The target is a DUF469 domain-containing protein from Vibrionaceae: MSSNRSKRLRKKLYLDEFAVFGFVISLKLNTDSDGALEEFIESLAEFAESRHLLVGGGGINRIELVLGSSLRFGSATDQDRLAIKQWVESREEADIVDIGALIDLHQLTLDD

The starting binder is an antibody Fv: VH: QVQLQESGPGLVKPSETLSLTCTVSGFIGNFLDWHWVRQAPGKGLEWLGVIYFGDITTYNTPFTSRLTISVDTSKNQFSLKLSSVTAADTAVYYCARSRNTALDHWGQGTLVTVSS VL: EIVLTQSPDFQSVTPKEKVTITCRASQSAGKLRHWYQQKPDQSPKLLIKHKTRLESGIPSRFSGSGSGTDFTLTINSLEAEDAATYYCQQGLNNPYTFGQGTKLEIK

The predicted pose of the binder on its target:
């Protein structure tokens, strides 16, 4: 029997055609107000949701956010990276420090 | 320090394609944006276009049919091609980098003359 | 497209005087407005980013301010080396646009 990794196993492990890609954006906040921070994050999440993206992560003075598709096997795209970049650039509350390339989210080590 | 340097022919014949390359002394990163700007003799600055993430381009409206910006990440270079040139395309051409929309690094500029 | 109109086009100034250059945008661009200095035969150099932030290495005699559609570059005590052409620029919308320039000369 020719052995190929089964579709069910590839799907369970998020491999090959089931790989899910997202990106990390690193921000520096221009405000110390907790209320302004919360409003900014809510606004960012609303914009991300309009593109079918979910936002995770956080931080105190430098925020690293992970963006990925809201669909189980969906991936973020370079157009999504540009849209998020331009949205943040238009805001007073933060500056972009970095935007990562698309990475395989299930092969990413998130703990340091 | 990041440095940008334009290179290419200084003289181009009318109707031909103007081709320039910008060499970047660091990586062309996924975060920073890479622009071409020109300045005709005695005139102001005119923005030509930008490439995002080495892939996604936006051009100034008058140039959408004639301009191509591309990246070669293996050489840390991005390039400009402007087709069907006329004497009106004579200018100093600058490459530049932006961070959060500010053009914080510029090449030294190269004069391109369009002449028979 | 956001049109930027600078004032004045040209000014002859005496050293140590205060100089103000105004840029009016056809619509508000928030913090996404910047100032550049260009000396003869040189590339433009970023002076002020995001309306009010002084770029590293730029003398503190330069400052930026603005509200609504107007923003200004101020040189609080002009030095001879400040003779140059100054441009404003917006980055809110593509295409990026520049003002027409303001040339400062020393009397």
């Amino acid at each position: 029997m020719s052995s190929n990794r089964s579709k069910r196993l590839r799907k369970k492990l998020y491999l090959d055609e089931f790989a899910v890609f997202g990106f990390v954006i690193s921000l520096k906040l221009n405000t110390d107000s907790d209320g302004a921070l919360e409003e900014f994050i809510e606004s960012l999440a609303e914009f991300a949701e309009s593109r079918h993206l979910l936002v995770g992560g956080g931080g105190i003075n430098r925020i690293e956010l992970v963006l990925g598709s809201s669909l189980r096997f969906g991936s973020a795209t370079d157009q999504d990276r540009l849209a998020i970049k331009q949205w943040v650039e238009s805001r007073e509350e933060a500056d972009i420090v970095d935007i990562g390339a698309l990475i395989d989210l299930h092969q990413l080590t998130l703990d340091d | 320090q990041v440095q940008l340097q334009e290179s290419g022919p200084g003289l181009v014949k009318p109707s031909e394609t103007l081709s320039l390359t910008c060499t970047v002394s660091g990586f062309i990163g996924n975060f920073l944006d890479w622009h071409w700007v020109r300045q005709a003799p005695g005139k102001g600055l005119e923005w030509l276009g930008v490439i995002y993430f080495g892939d996604i381009t936006t051009y100034n409206t008058p140039f959408t049919s004639r301009l191509t910006i591309s990246v070669d990440t293996s050489k840390n270079q991005f390039s400009l091609k402007l087709s069907s040139v006329t004497a009106a395309d004579t200018a100093v051409y600058y490459c530049a980098r932006s961070r959060n929309t500010a053009l914080d690094h510029w090449g030294q500029g190269t004069l391109v003359t369009v002449s028979s | 497209e956001i049109v930027l109109t600078q004032s004045p086009d040209f000014q002859s100034v005496t050293p140590k005087e205060k100089v103000t250059i105004t840029c009016r945008a056809s619509q508000s661009a928030g913090k996404l407005r910047h100032w550049y200095q260009q000396k003869p035969d040189q590339s433009p150099k970023l002076l002020i980013k995001h309306k009010t932030r002084l770029e590293s290495g730029i003398p503190s005699r330069f400052s930026g301010s603005g509200s609504g559609t107007d923003f200004t570059l101020t040189i609080n005590s002009l030095e001879a080396e400040d003779a140059a052409t100054y441009y404003c620029q917006q980055g809110l919308n593509n295409p990026y646009t520049f003002g027409q320039g303001t040339k400062l000369e020393i009397k």

The site combines a target helix, roughly D78 to S90, with a loop at R91 and E92 and a strand from A94 to G100. The heavy chain spans helix and strand, while the light chain sits around the connecting loop. Binder residues are marked heavy or light, and numbering is sequential along each chain. All structures and changes in binding are computed predictions, not measurements.

## Variant 1: heavy N30K

Heavy N30, in CDR-H1, only grazes target R81, I99 and A101. With lysine there, the variant ranks lower than the parent sequence, which stays in place until something outranks it. No reliable pose emerges, though repulsion from target R81 is plausible.

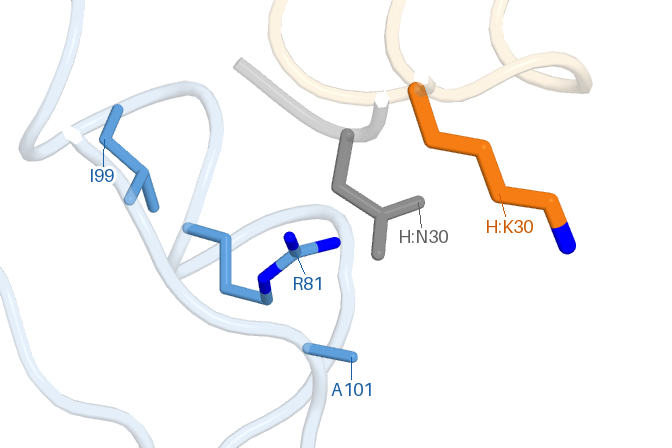
Heavy N30K near target R81, I99 and A101, with the old side chain gray, the new one orange and target residues blue. Each close-up shows one of several predicted models, with close polar atoms joined by dashes; a bond that most other predictions lack is treated as absent in the text.

## Variant 2: heavy F31V + D33Y, light R53N

Heavy F31 lies along target I96 to I99, while heavy D33 and light R53 form salt bridges with target K85 and D95, respectively. Replacing all three is predicted to destabilize the complex greatly. The geometry is uncertain, but neither salt bridge can survive a neutral replacement.

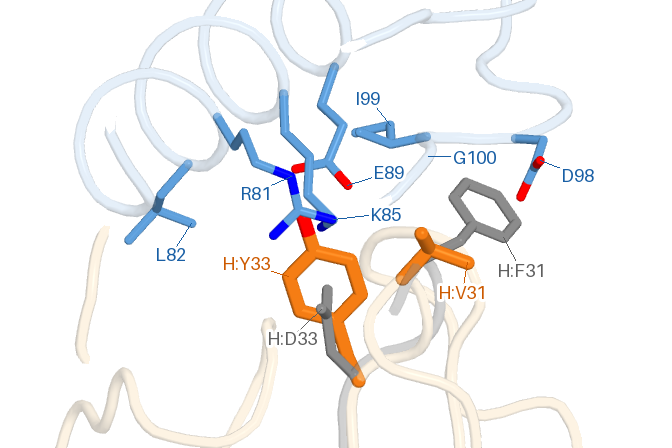
Heavy F31V + D33Y overlaid on the parent pose, near target K85, E89 and I99.

## Variant 3: light K31W

Light K31, in CDR-L1, hydrogen-bonds to the backbone of target R91 and A94, rests against R91 and E92, and pairs with D95. Tryptophan ranks far lower. It cannot be placed confidently, but a neutral indole probably cannot satisfy both the carbonyls and the carboxylate.

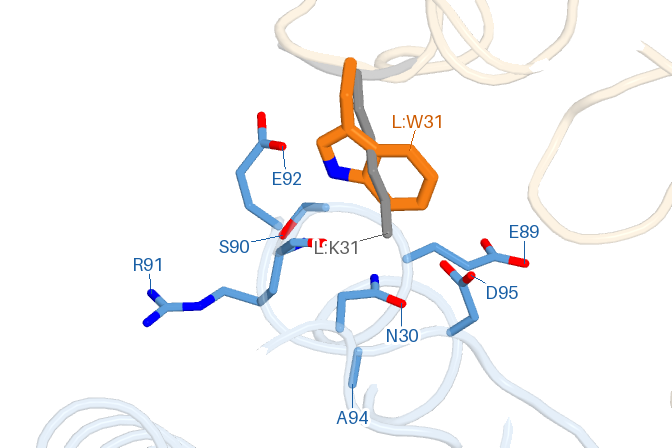
Light K31W overlaid on the parent pose, near target R91, A94 and D95.

## Variant 4: heavy N30Y, light L32E + L92Y

Light L32 sits against target E89 and S90; heavy N30 and light L92 make only glancing contact. The combination ranks far below the parent sequence. Without a dependable pose, I can only suspect repulsion between the new glutamate and target E89.

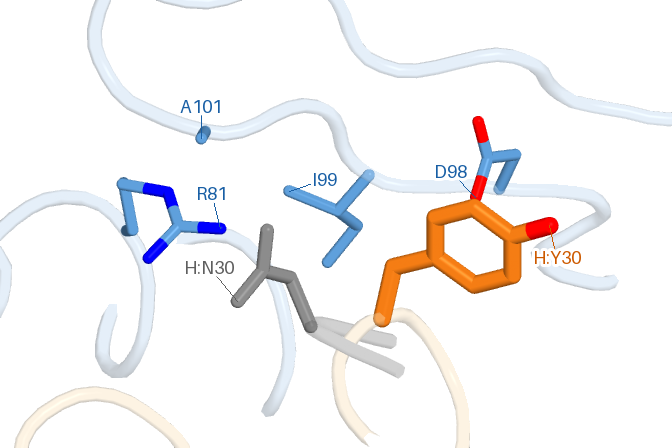
Heavy N30Y overlaid on the parent pose, near target R81, I99 and A101.

## Variant 5: heavy D33Y + F53Q + T101R

Heavy D33 pairs with target K85, heavy F53 covers target R81, L82 and K85, and heavy T101 touches target E89. These substitutions are predicted to destabilize the complex severely. The new contacts are unresolved, and losing the K85 salt bridge is just one possible cause.

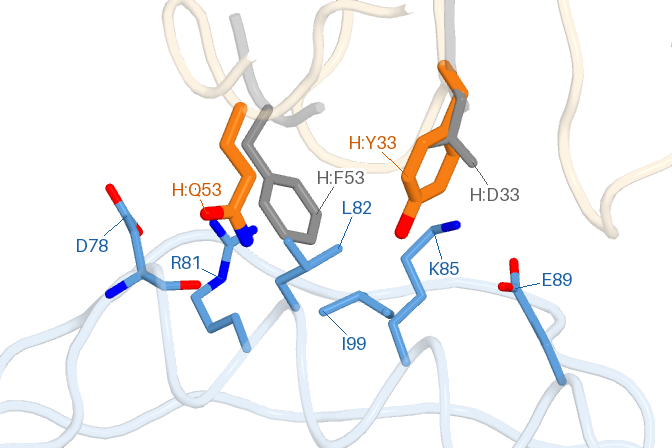
Heavy F53Q + D33Y overlaid on the parent pose, near target R81, L82 and K85.

## Variant 6: heavy N100W

In CDR-H3, heavy N100 hydrogen-bonds to the backbone of target I96. The tryptophan variant ranks much lower and has no trustworthy pose. Its ring may be too bulky for this close approach to the strand.

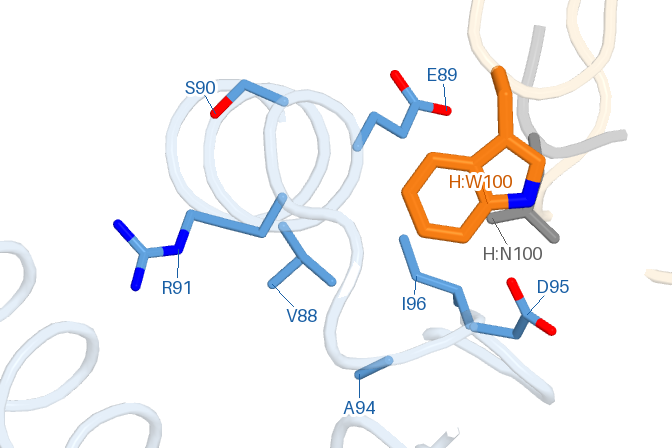
Heavy N100W near target E89, D95 and I96.

## Variant 7: heavy N30G + Y52L + N100D

Heavy N30 is peripheral, heavy Y52 leans on target L82, and heavy N100 holds the target I96 backbone. Together the substitutions rank far lower. The arrangement is unclear, but aspartate lacks the amide's hydrogen-bond donor and could be repelled by target D95.

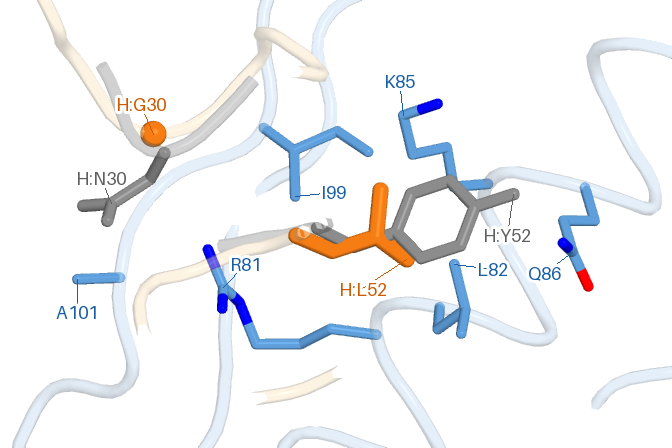
Heavy Y52L + N30G overlaid on the parent pose, near target L82, Q86 and I99.

## Variant 8: heavy F31Y + Y52W + I56H

Heavy F31 contacts the strand, heavy Y52 meets target L82, and heavy I56 covers target D78, Q79 and L82. A large destabilization is predicted. With no clear pose, crowding by the larger side chains remains a guess.

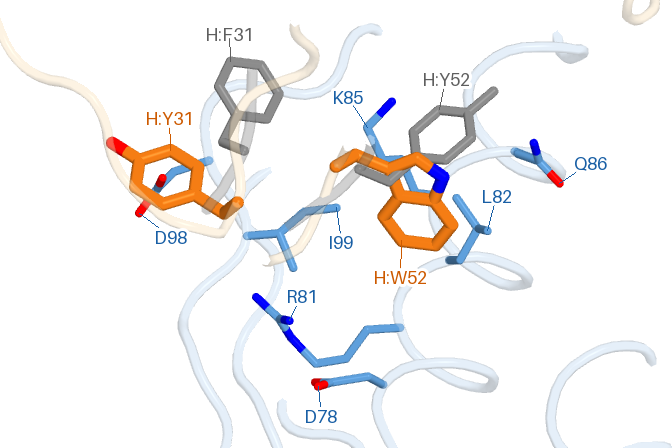
Heavy F31Y + Y52W overlaid on the parent pose, near target L82, D98 and I99.

## Variant 9: heavy F53D

Heavy F53, in CDR-H2, lays its ring against target R81, L82 and K85. Aspartate is predicted to stabilize the complex, and this variant becomes the parent sequence. Heavy D53 forms a salt bridge with target R81, while heavy N30 now packs against target I99 and hydrogen-bonds to its backbone. This basic patch apparently suits a complementary charge better than an aromatic cover.

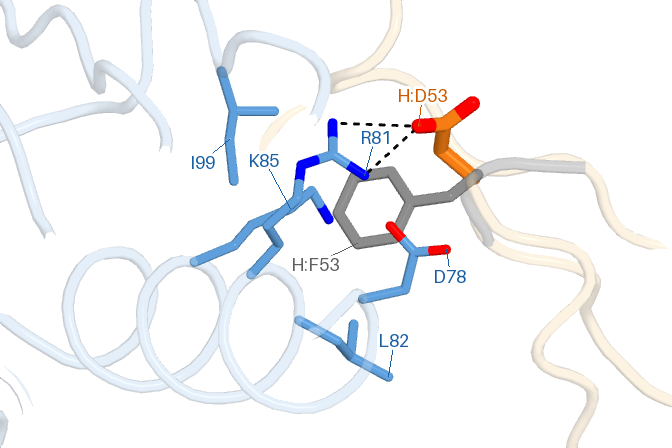
Heavy F53D near target R81, L82 and K85.

## Variant 10: heavy D33N

Heavy D33 pairs with target K85 but also lies near the like charge of target E89. Neutralizing it gives a variant that ranks far lower, with no reliable pose. Since asparagine is nearly the same size, attraction to K85 probably outweighs repulsion from E89, consistent with both heavy D33Y variants.

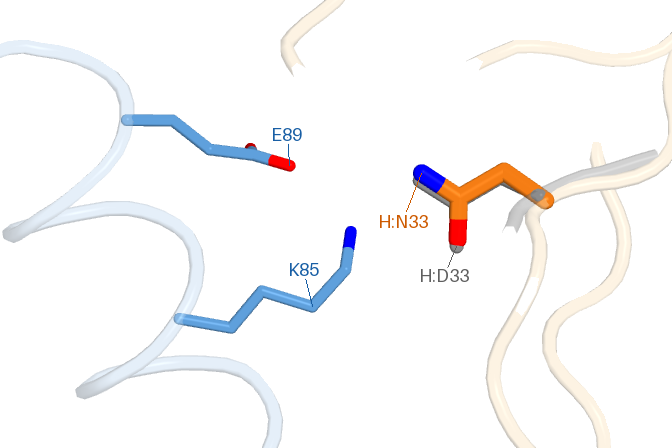
Heavy D33N overlaid on the parent pose, near target K85 and E89.

## Variant 11: heavy I56S

Heavy I56 rests on target D78, Q79 and L82, at the start of the helix. Serine is predicted to destabilize the complex sharply. Its placement is uncertain, but so small a polar side chain likely leaves L82 less buried.

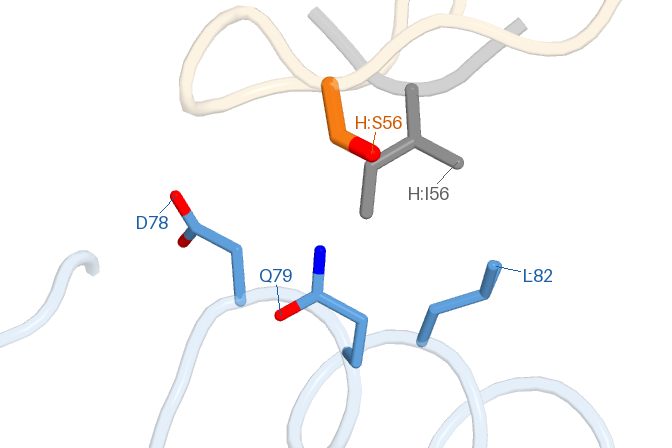
Heavy I56S near target D78, Q79 and L82.

## Variant 12: light L32N

Light L32 touches target E89 and S90, where the helix ends. Asparagine ranks higher and is carried forward. It hydrogen-bonds to the target E89 backbone, plausibly satisfying a carbonyl left exposed at the helix terminus. Elsewhere, light K51 pairs with target E92, light L92 gains packing on target S90, and heavy F31 gains packing on target I99, although heavy N30 loses its hold there.

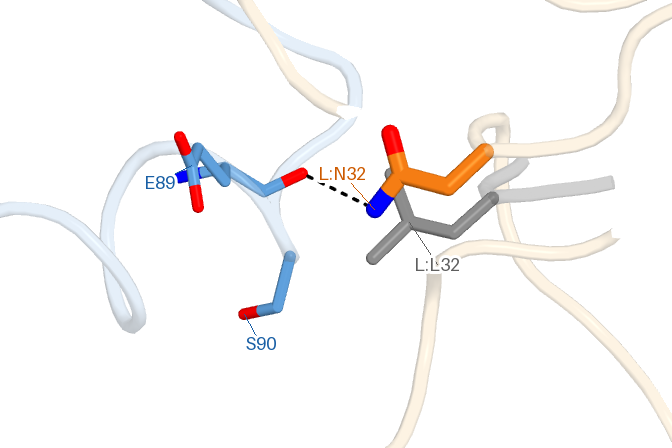
Light L32N near target E89 and S90.

## Variant 13: heavy I28S + Y52E + G54E

Heavy Y52 contacts target L82 and hydrogen-bonds to Q86; heavy G54 brushes target D78, and heavy I28 has no consistent partner. The variant ranks much lower. Heavy E52 pairs with target K85, but heavy S28 and E54 make no steady contact, heavy D53 sits near acidic target D78, and heavy I56 loses target Q79. The added salt bridge seemingly cannot offset lost packing and crowded negative charge.

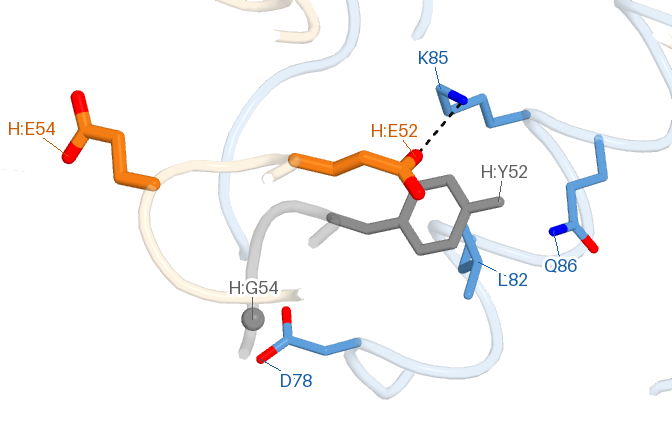
Heavy Y52E + G54E near target D78, L82, K85 and Q86.

## Variant 14: heavy G29N + F31A + T101R

Heavy G29 makes no steady contact, heavy F31 spans target I96 to I99, and heavy T101 touches target E89. The combination is predicted to stabilize the complex and becomes the parent sequence.

Heavy N29 hydrogen-bonds to the target V97 backbone and rests on D98, while heavy A31 retains target I96 and D98. Heavy N30 regains its target I99 contacts and bonds to D98 through its own backbone. Heavy R101 keeps the packing on target E89, adding a salt bridge to it and a hydrogen bond to the Q86 backbone; light L92 loses its packing on target S90.

Removing the ring may let CDR-H1 settle along the strand, but no substitution can be credited alone. Heavy T101R also appears in variant 5, which ranks far below its parent.

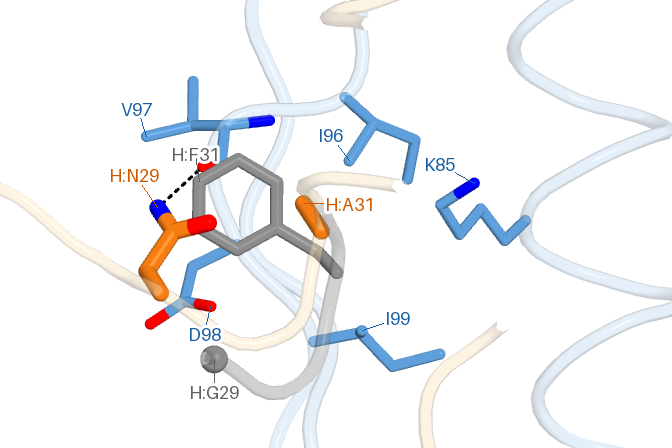
Heavy F31A + G29N near target I96, V97, D98 and I99.

## Variant 15: heavy N30S + A31Y + Y52E

Heavy N30 and A31 engage the strand, while heavy Y52 holds target L82 and Q86. This set ranks far lower. Heavy S30 keeps the target I99 backbone bond, heavy Y31 covers target I96, D98 and I99, and heavy E52 again pairs with target K85. However, heavy N29 loses the strand and heavy I56 loses target D78, suggesting that both loops fit less well.

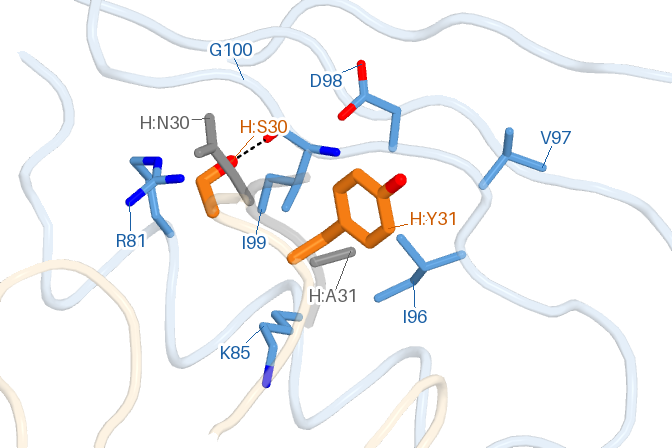
Heavy A31Y + N30S near target I96, D98 and I99.

## Variant 16: heavy N100Y

Heavy N100 lies against target D95 and bonds to the I96 backbone. Tyrosine is predicted to destabilize the complex greatly. Both contacts persist, so they do not explain the result. Heavy N29 loses target V97 and D98, however, and heavy N30 its bond to D98, suggesting that the extra bulk displaces CDR-H1.

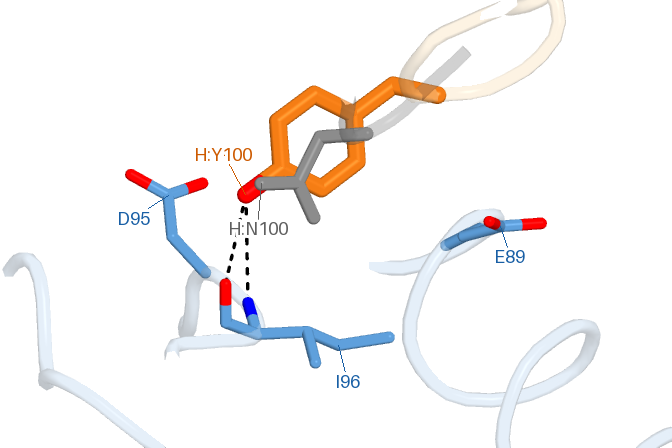
Heavy N100Y near target E89, D95 and I96.

## Variant 17: heavy G54Y, light G30A + R53A

Heavy G54 and light G30 skim target D78 and E92, respectively, while light R53 pairs with target D95. The variant ranks far below the parent sequence. Heavy Y54 and light A53 find no steady partner, and light A30 only grazes target S90 and E92. Heavy N30 and A31 also lose contacts with target D98. The missing salt bridge probably contributes, though it is never removed alone.

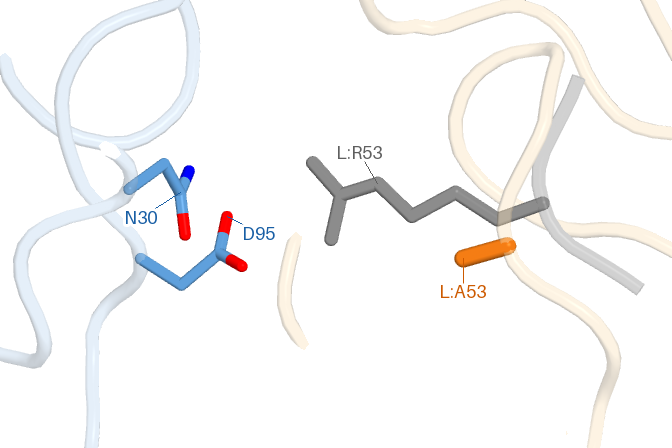
Light R53A near target N30 and D95.

## What the predictions favor

Variant 14 is the best overall and ranks far above the start. It carries heavy G29N + F31A + F53D + T101R and light L32N: VH: QVQLQESGPGLVKPSETLSLTCTVSGFINNALDWHWVRQAPGKGLEWLGVIYDGDITTYNTPFTSRLTISVDTSKNQFSLKLSSVTAADTAVYYCARSRNRALDHWGQGTLVTVSS VL: EIVLTQSPDFQSVTPKEKVTITCRASQSAGKNRHWYQQKPDQSPKLLIKHKTRLESGIPSRFSGSGSGTDFTLTINSLEAEDAATYYCQQGLNNPYTFGQGTKLEIK

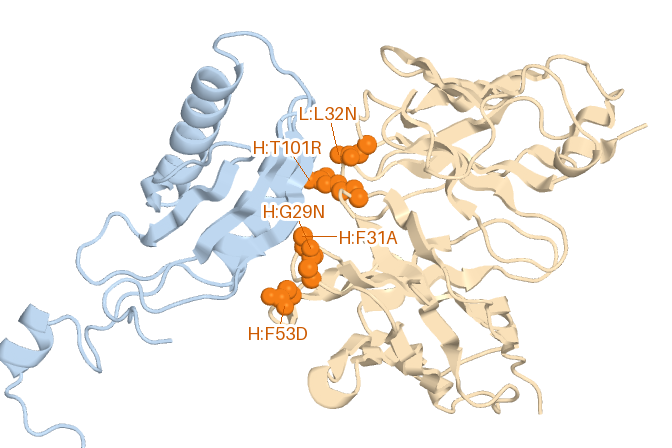
The final complex, with the target pale blue, the binder pale orange and side chains that differ from the start as orange spheres.

Along the helix, the predictions favor aspartates at heavy 33 and 53 facing target K85 and R81, with tyrosine at heavy 52 and isoleucine at heavy 56 covering target L82. Around the acidic helix end and loop, they favor lysine at light 31 and an amide at light 32, both reaching the target backbone. Arginines at heavy 101 and light 53 complement target E89 and D95, though their support comes only from combined substitutions.

Along the strand, the preference is for compact residues: backbone-bonding asparagines at heavy 29, 30 and 100, accompanied by alanine at heavy 31. The predictions argue against bulky rings at heavy 100 or light 31, neutralizing heavy D33, shrinking heavy I56 to serine, and combinations that trade the heavy Y52 ring for another acid.